# A minibinder against a LytTR-type domain

The binder covers a long helix near the C-terminus of its target, an HTH LytTR-type domain-containing protein from Lachnospiraceae, along with a neighboring strand and loops. This surface mixes aromatic and aliphatic side chains with polar ones.

Target sequence: MRRNRQLFINTRNRGITIDADKILYIESVSRKVKIHTMQEIVEAYAALGELERQLGGSFYRCHRGYLVNMAHIREYKSDCITLTGGDTVYLTKKKYGEFVNTYMWYLQNGGAFSV

The starting design is a helical minibinder of 92 residues: MSDEERIERFLRALRRRFDSAQIVVELAFYKFAAVYRQDPERGKRYGRLLIRALRRYFSEEEIREAAEMLLEYGLRGPGDEEMRRYLKSLVN

In silico complex, binder last:
């Protein structure tokens, strides 16, 4: 059972549930987050750090304003990460080495590879 | 299974997922670093085998550029100086 694989969010008028596997990345904008999914963008009042703790292991905080789902990384460069669908998020040079190491671990431990 | 066989399987898996030489080679060098940190002598042997395998798929320039990016922005832990020097020697 993958109960932690779903994010429940209260919006202004209703609660909604988002499958974590569908989330590409989350960005912080003022007091809200924009949750970018494969199909739509969901806005909610939430702190990015709280969502990071709730979502866990496949999500990487590449920037104070961005949380990316490593399952959906298509490519990366020294200054950005590109998600499926083509959107990019900023990656600082200071975090580049940490990111590559984290992503290598992710891929080895269940993201894509067994050696 | 030999280290040569492990390396080939690993590179095949990476190449299936990524078209970018920089990504494949960088991830391979992070694996090399992990082996080297556990056992420098095995790490040196692994590094030689890895470079030979990478050359089957990537140009010398692609390999060198990926290593230089990684050395500039990563592999800077305590005690990594010998490993960093060895990696530079492998790609030049």
């Amino acid at each position: 059972m993958r109960r932690n694989r779903q994010l429940f969010i209260n919006t202004r008028n209703r609660g909604i549930t988002i499958d974590a596997d569908k989330i590409l990345y989350i960005e912080s904008v003022s007091r809200k987050v924009k949750i970018h999914t494969m199909q739509e963008i969901v806005e909610a009042y939430a702190a990015l750090g709280e969502l990071e703790r709730q979502l866990g292991g496949s999500f990487y905080r590449c920037h104070r304003g961005y949380l990316v789902n490593m399952a959906h990384i298509r490519e990366y460069k020294s200054d950005c990460i590109t998600l499926t669908g083509g959107d990019t998020v900023y990656l600082t040079k200071k975090k580049y080495g940490e990111f590559v190491n984290t992503y290598m671990w992710y891929l080895q431990n269940g993201g894509a590879f067994s050696v | 299974m030999s280290d040569e066989e492990r390396i080939e399987r690993f590179l095949r898996a990476l190449r299936r997922r990524f078209d970018s030489a920089q990504i494949v080679v960088e991830l391979a060098f992070y694996k090399f670093a992990a082996v080297y940190r556990q056992d420098p002598e095995r790490g040196k042997r692994y590094g030689r085998l890895l470079i030979r395998a990478l050359r089957r798929y990537f140009s010398e320039e692609e390999i060198r550029e990926a290593a230089e990016m990684l050395l500039e922005y990563g592999l800077r832990g305590p005690g990594d100086e010998e490993m960093r020097r060895y990696l530079k020697s492998l790609v030049n």

All structures and binding outcomes here are predicted from models of the complex, not measured. Each candidate carries one mutation in the binder and is compared with the running best, initially the starting design.

## Along helix 2

Val25→Ile alters a helix 2 residue with no steady target contact. The candidate ranks about level with the starting design, which is kept. Isoleucine makes no steady contact either, so its extra carbon probably has nothing to act on.

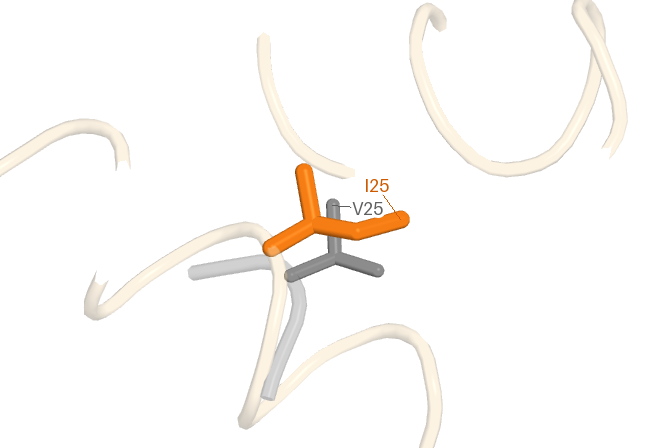
Val25→Ile, with no target residue near enough to draw; close-ups show the old side chain in gray, the new in orange and target residues in blue. Here and below, any dashes link polar atoms that lie close in one sampled model; the text counts only contacts that most of the models share.

Lys31→Ala shortens a side chain that grazes the target's Met104 and Gln108. Predicted binding is essentially unchanged, and lysine stays. Alanine rests against target Val115, while binder Arg17 trades its packing on target Ala112 for hydrogen bonds to Tyr103 and the Ile73 backbone. Lysine seems to contribute little in this design.

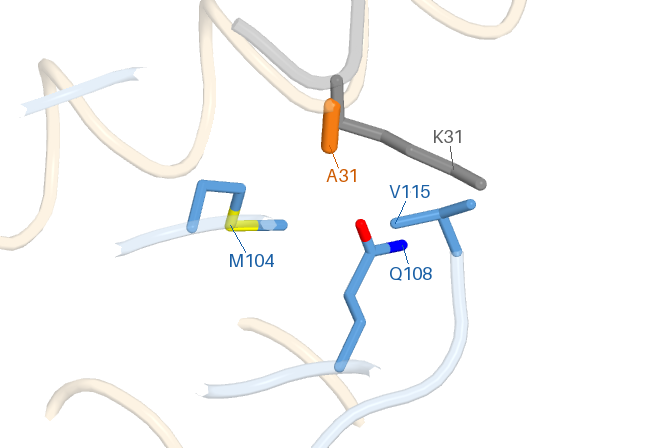
Lys31→Ala with target Met104, Gln108 and Val115.

## Helix 1 and the following loop

Arg17→Glu reverses the charge of a helix 1 residue lying against the target's Leu107 and Ala112. The candidate is predicted to bind worse. No reliable pose emerges, so the contacts cannot say whether charge or reach is responsible.

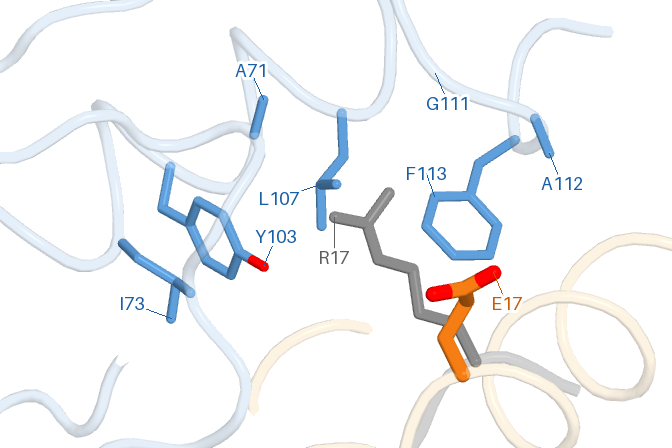
Arg17→Glu amid target residues including Ile73, Leu107 and Ala112.

In the loop, Phe18→Val replaces a ring that packs against the target's Tyr103 and Leu107. This candidate ranks lower, and its placement on the target is uncertain. Valine may be too small to cover both side chains.

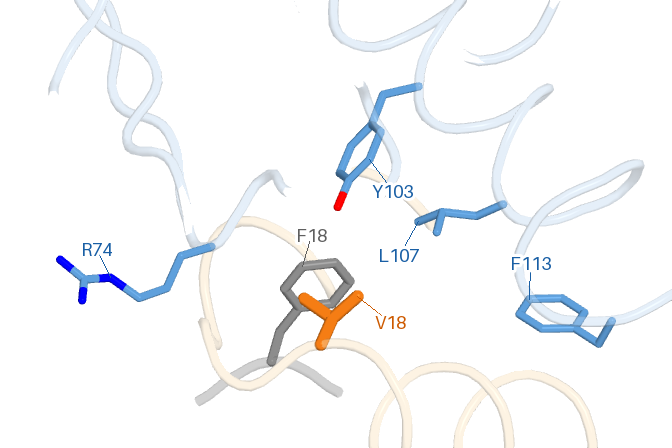
Phe18→Val with target Arg74, Tyr103, Leu107 and Phe113.

Phe18→Ile offers the same target pair, Tyr103 and Leu107, a somewhat larger aliphatic group than valine. It underperforms in silico, again without a dependable pose. Together, the two results suggest that this patch prefers a broad ring to a short, branched side chain.

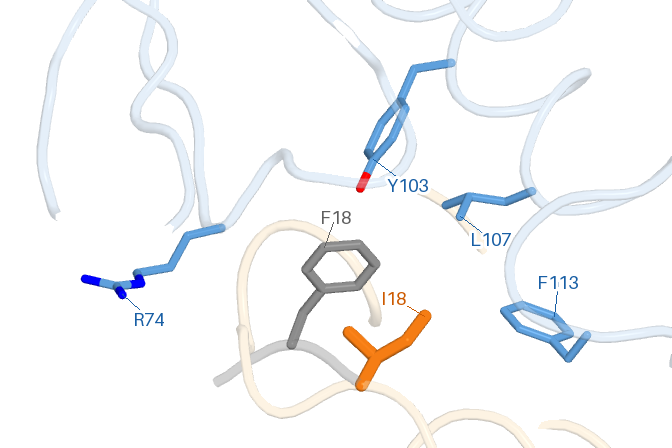
Phe18→Ile with target Arg74, Tyr103, Leu107 and Phe113.

Arg17→Asn puts a short, neutral amide where arginine meets the target's Leu107 and Ala112. The result is a predicted loss, with no well-defined complex. Since a neutral replacement also falls short, the likelier explanation is the removal of arginine's length or positive charge, both of which glutamate also gives up.

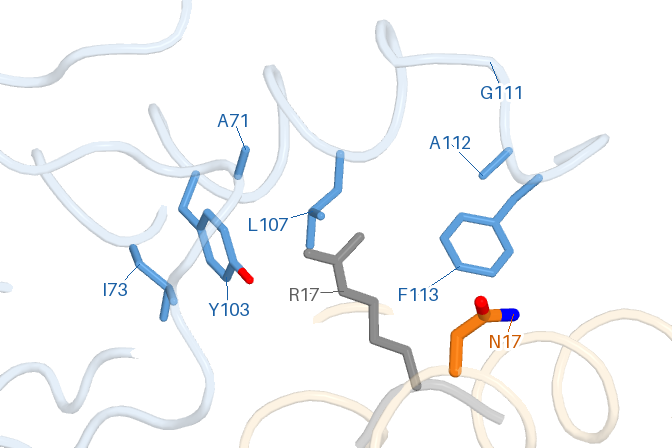
Arg17→Asn amid target residues including Ile73, Leu107 and Ala112.

Arg6→Glu reverses a charge early in helix 1, where arginine has no steady target contact. The candidate is predicted to bind far better and becomes the running best. Glu6 only brushes the target's Gln108, but other contacts rearrange. Binder Phe10 gains packing on Gln108, Glu26 gains packing on target Val100, and Arg17 hydrogen-bonds to the target's Ile73 backbone. Three packing contacts disappear: binder Leu14, Arg17 and Met69 leave target Phe113, Ala112 and Ser78, respectively. The benefit may be indirect, with an acidic residue helping the arginine-rich helix settle against the target.

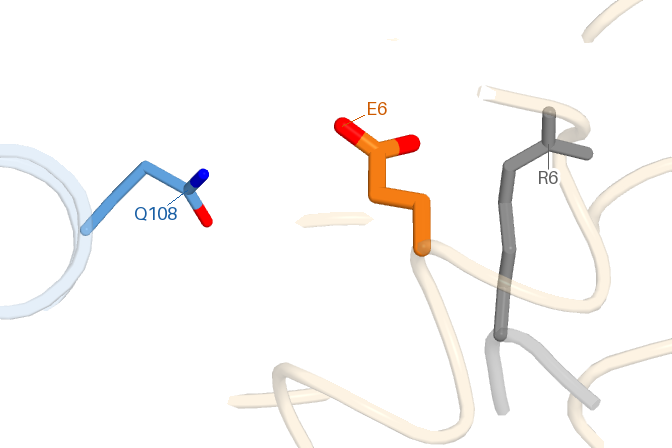
Arg6→Glu with target Gln108.

## Helices 2 and 4 against the target helix

On the Glu6 background, Ala34→Met enlarges a helix 2 residue that sits against the target's Trp105. The candidate ranks far lower. Methionine reaches target Met104 as well, but binder Phe10 leaves Gln108 for Phe113, and Arg17 loses its hydrogen bond to the target backbone. The added bulk plausibly disturbs the seating of helix 1.

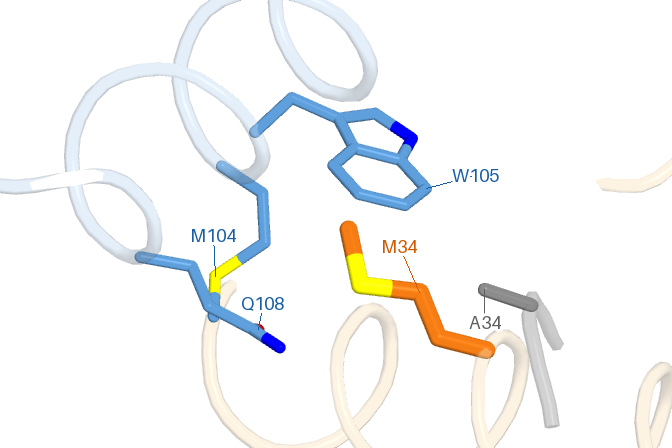
Ala34→Met with target Met104, Trp105 and Gln108.

Lys31→Glu changes the charge of a residue that now packs against the target's Met104. A large predicted loss follows, and the binder finds no convincing pose. Alanine was tolerated here in the starting design, so the trouble may be the negative charge itself, or lysine may matter more alongside Glu6.

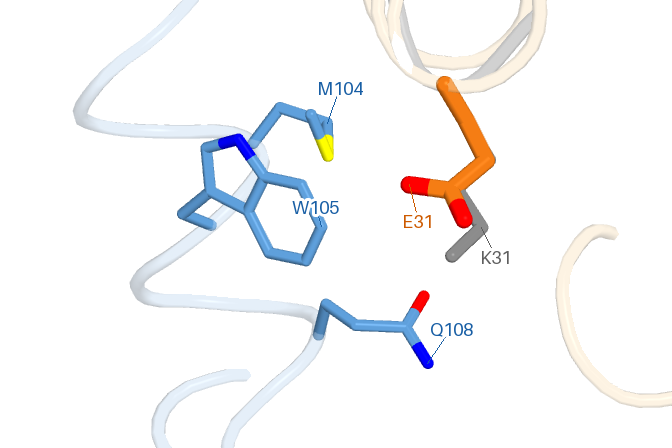
Lys31→Glu, overlaid on the earlier design's pose, with target Met104, Trp105 and Gln108.

Tyr30→Asn removes a ring spanning the target's Gly97, Val100, Asn101 and Met104. This candidate is predicted to bind far worse. Asparagine still touches the last three and even hydrogen-bonds to Asn101, yet binder Phe10 loses its packing on Met104 and Gln108. One new hydrogen bond apparently cannot replace a broad aromatic surface.

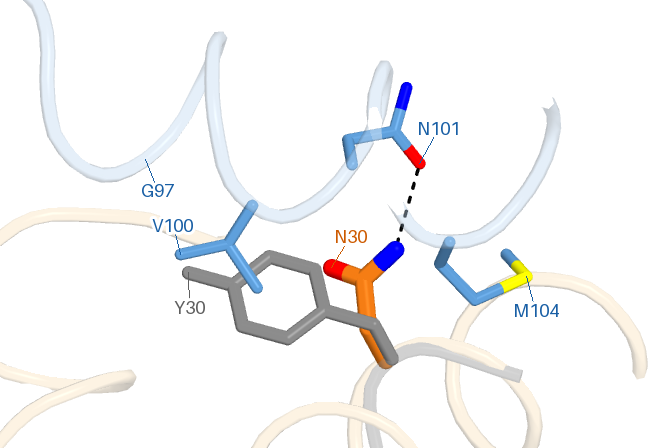
Tyr30→Asn with target Gly97, Val100, Asn101 and Met104.

In helix 4, Met69→Leu exchanges a flexible side chain on the target's Tyr96 for a branched one. It underperforms by a wide margin in silico. Leucine keeps the Tyr96 contact, while binder Phe10 loses target Met104. These small changes do not readily explain so large a drop.

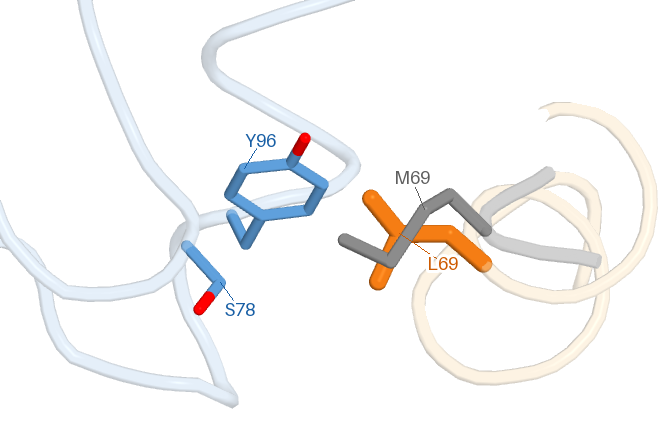
Met69→Leu with target Ser78 and Tyr96.

Also in helix 4, Tyr73→Trp enlarges a ring that lies against the target's Lys93 and Tyr96. The candidate ranks well below the running best. Tryptophan retains both partners, and binder Met69 regains target Ser78, but Phe10 again loses Met104. The larger ring may tilt the binder, though the contacts leave the cause unclear.

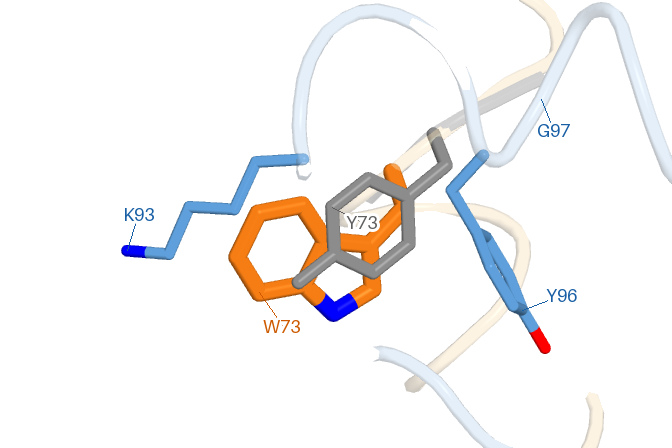
Tyr73→Trp with target Lys93, Tyr96 and Gly97.

Back in helix 2, Leu27→Ile moves the branch point of a side chain packed against the target's Met104. Predicted binding is far worse. Isoleucine still touches Met104, but binder Phe10 and Lys31 both lose it, and gains elsewhere, such as binder Leu14 on target Phe113, do not compensate. Branching next to the backbone probably upsets the fit of the cluster around Met104.

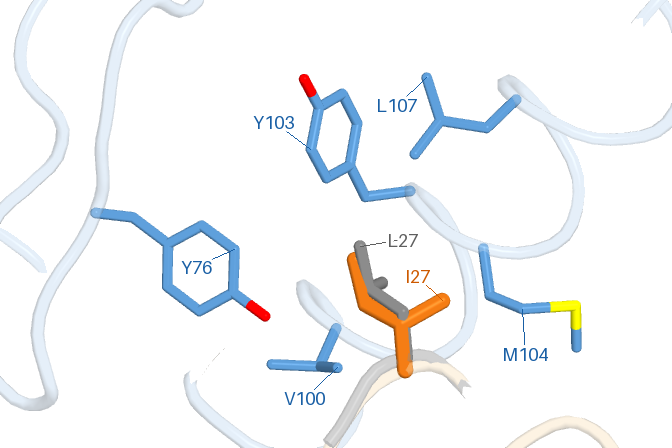
Leu27→Ile with target Tyr76, Val100, Tyr103, Met104 and Leu107.

## The binder's face from helix 1 to helix 2

Phe10→Ser removes the helix 1 ring that covers the target's Met104 and Gln108. The predicted loss is large. Serine makes no steady target contact, presumably being too short and polar to fill the space.

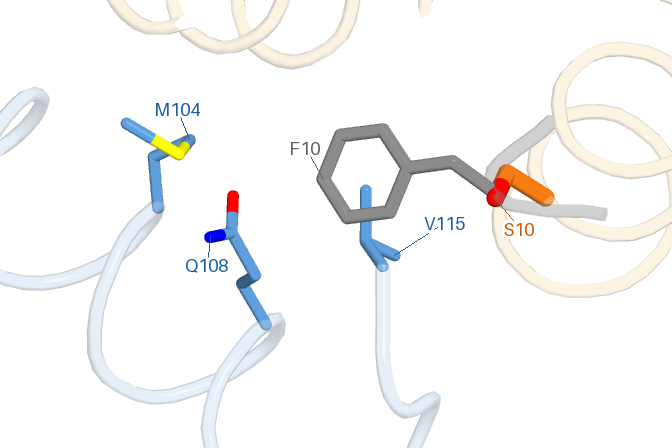
Phe10→Ser with target Met104, Gln108 and Val115.

Phe10→Met substitutes a flexible hydrophobic chain for that ring on target Met104 and Gln108. It too ranks far lower. Methionine packs against target Phe113 instead, while binder Glu26 loses Val100 and Lys31 loses Met104. Hydrophobicity alone seems insufficient, and both replacements point to the ring's size and shape.

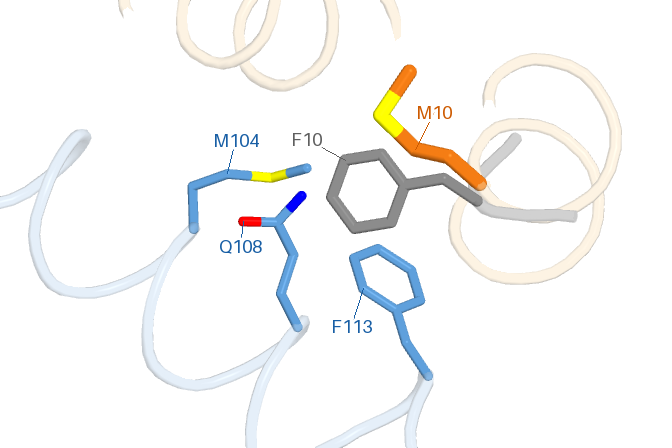
Phe10→Met with target Met104, Gln108 and Phe113.

Glu26→Ala removes a helix 2 carboxylate that hydrogen-bonds to the target's Tyr76 and Tyr96, from a side chain that also packs on Tyr96 and Val100. The candidate is predicted to bind worse. The binder shifts, bringing alanine against target Met104 and taking Phe10 off Met104 and Gln108. The two tyrosine hydrogen bonds likely help hold the binder in register.

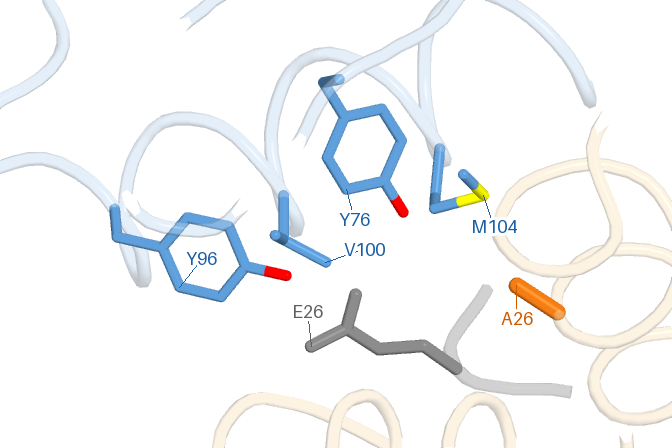
Glu26→Ala with target Tyr76, Tyr96, Val100 and Met104.

Glu26→Phe places a ring where glutamate bridges target Tyr76 and Tyr96. It underperforms severely in silico. The binder moves again: the new ring takes target Met104 and Gln108, Phe10 loses both, and binder Phe18 loses target Tyr103. Like alanine, phenylalanine cannot accept the tyrosines' hydrogen bonds, and its bulk may add to the disruption.

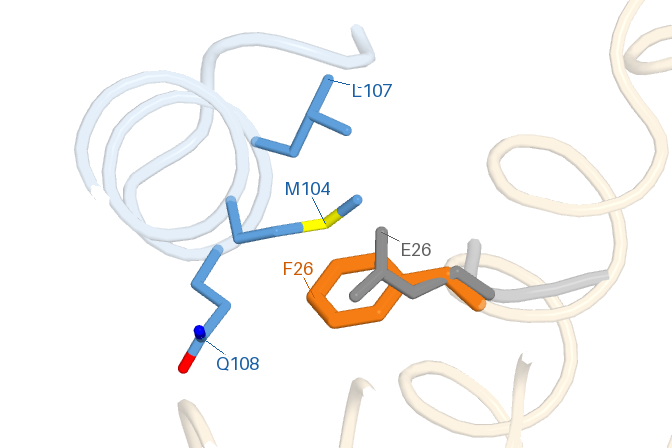
Glu26→Phe, with the old binder overlaid on the new pose, beside target Met104, Leu107 and Gln108.

Ala13→Leu enlarges a helix 1 residue that contacts the target's Phe113. The candidate outperforms the running best in silico and replaces it. Leucine itself only skims target Leu107, but binder Glu6 now hydrogen-bonds to Gln108, Phe10 adds packing on Leu107, and Lys31 reaches Trp105. Leucine probably helps by settling its neighbors into a closer fit.

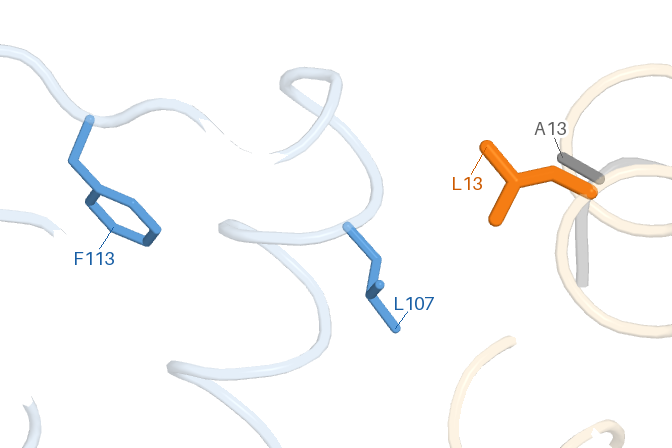
Ala13→Leu with target Leu107 and Phe113.

## The resulting complex

The best design overall carries Arg6→Glu and Ala13→Leu. It ranks far above the starting design, and its interface is predicted with confidence.

Final sequence: MSDEEEIERFLRLLRRRFDSAQIVVELAFYKFAAVYRQDPERGKRYGRLLIRALRRYFSEEEIREAAEMLLEYGLRGPGDEEMRRYLKSLVN

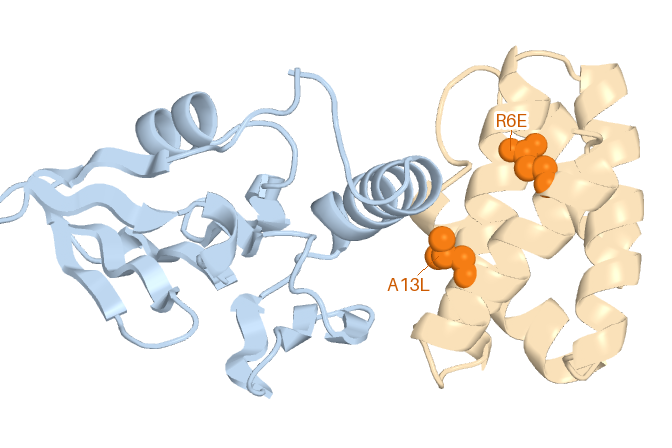
The final complex, with the target in pale blue, the binder in pale orange and the mutated side chains as orange spheres.

## What this target wants from a binder

The predictions favor a closely fitted cluster around the target's Met104: aromatic rings at binder positions 10 and 30, leucine at 27 and lysine at 31. Beside it, they favor a small residue at 34 against target Trp105 and phenylalanine at 18 against target Tyr103 and Leu107. In helix 4, methionine at 69 and tyrosine at 73 suit target Tyr96 better than the close relatives tried.

The favored polar anchors are binder Glu26, bridging target Tyr76 and Tyr96, and binder Arg17, reaching the target's Ile73 backbone. Binder Ile23 also packs on target Glu75 and Tyr76, and binder Glu72 forms a salt bridge with target Lys93, though neither position was varied.

Both predicted gains, glutamate at 6 and leucine at 13, lie on helix 1 at the edge of the interface, where they appear to improve their neighbors' contacts. The models argue against shrinking the rings at 10, 18 and 30, adding bulk at 34 or 73, placing an acid at 17 or 31, or removing the one at 26. Many lower-ranked candidates keep their local contact yet pull binder Phe10 away from target Met104 or Gln108, so each mutation is best judged across the whole interface.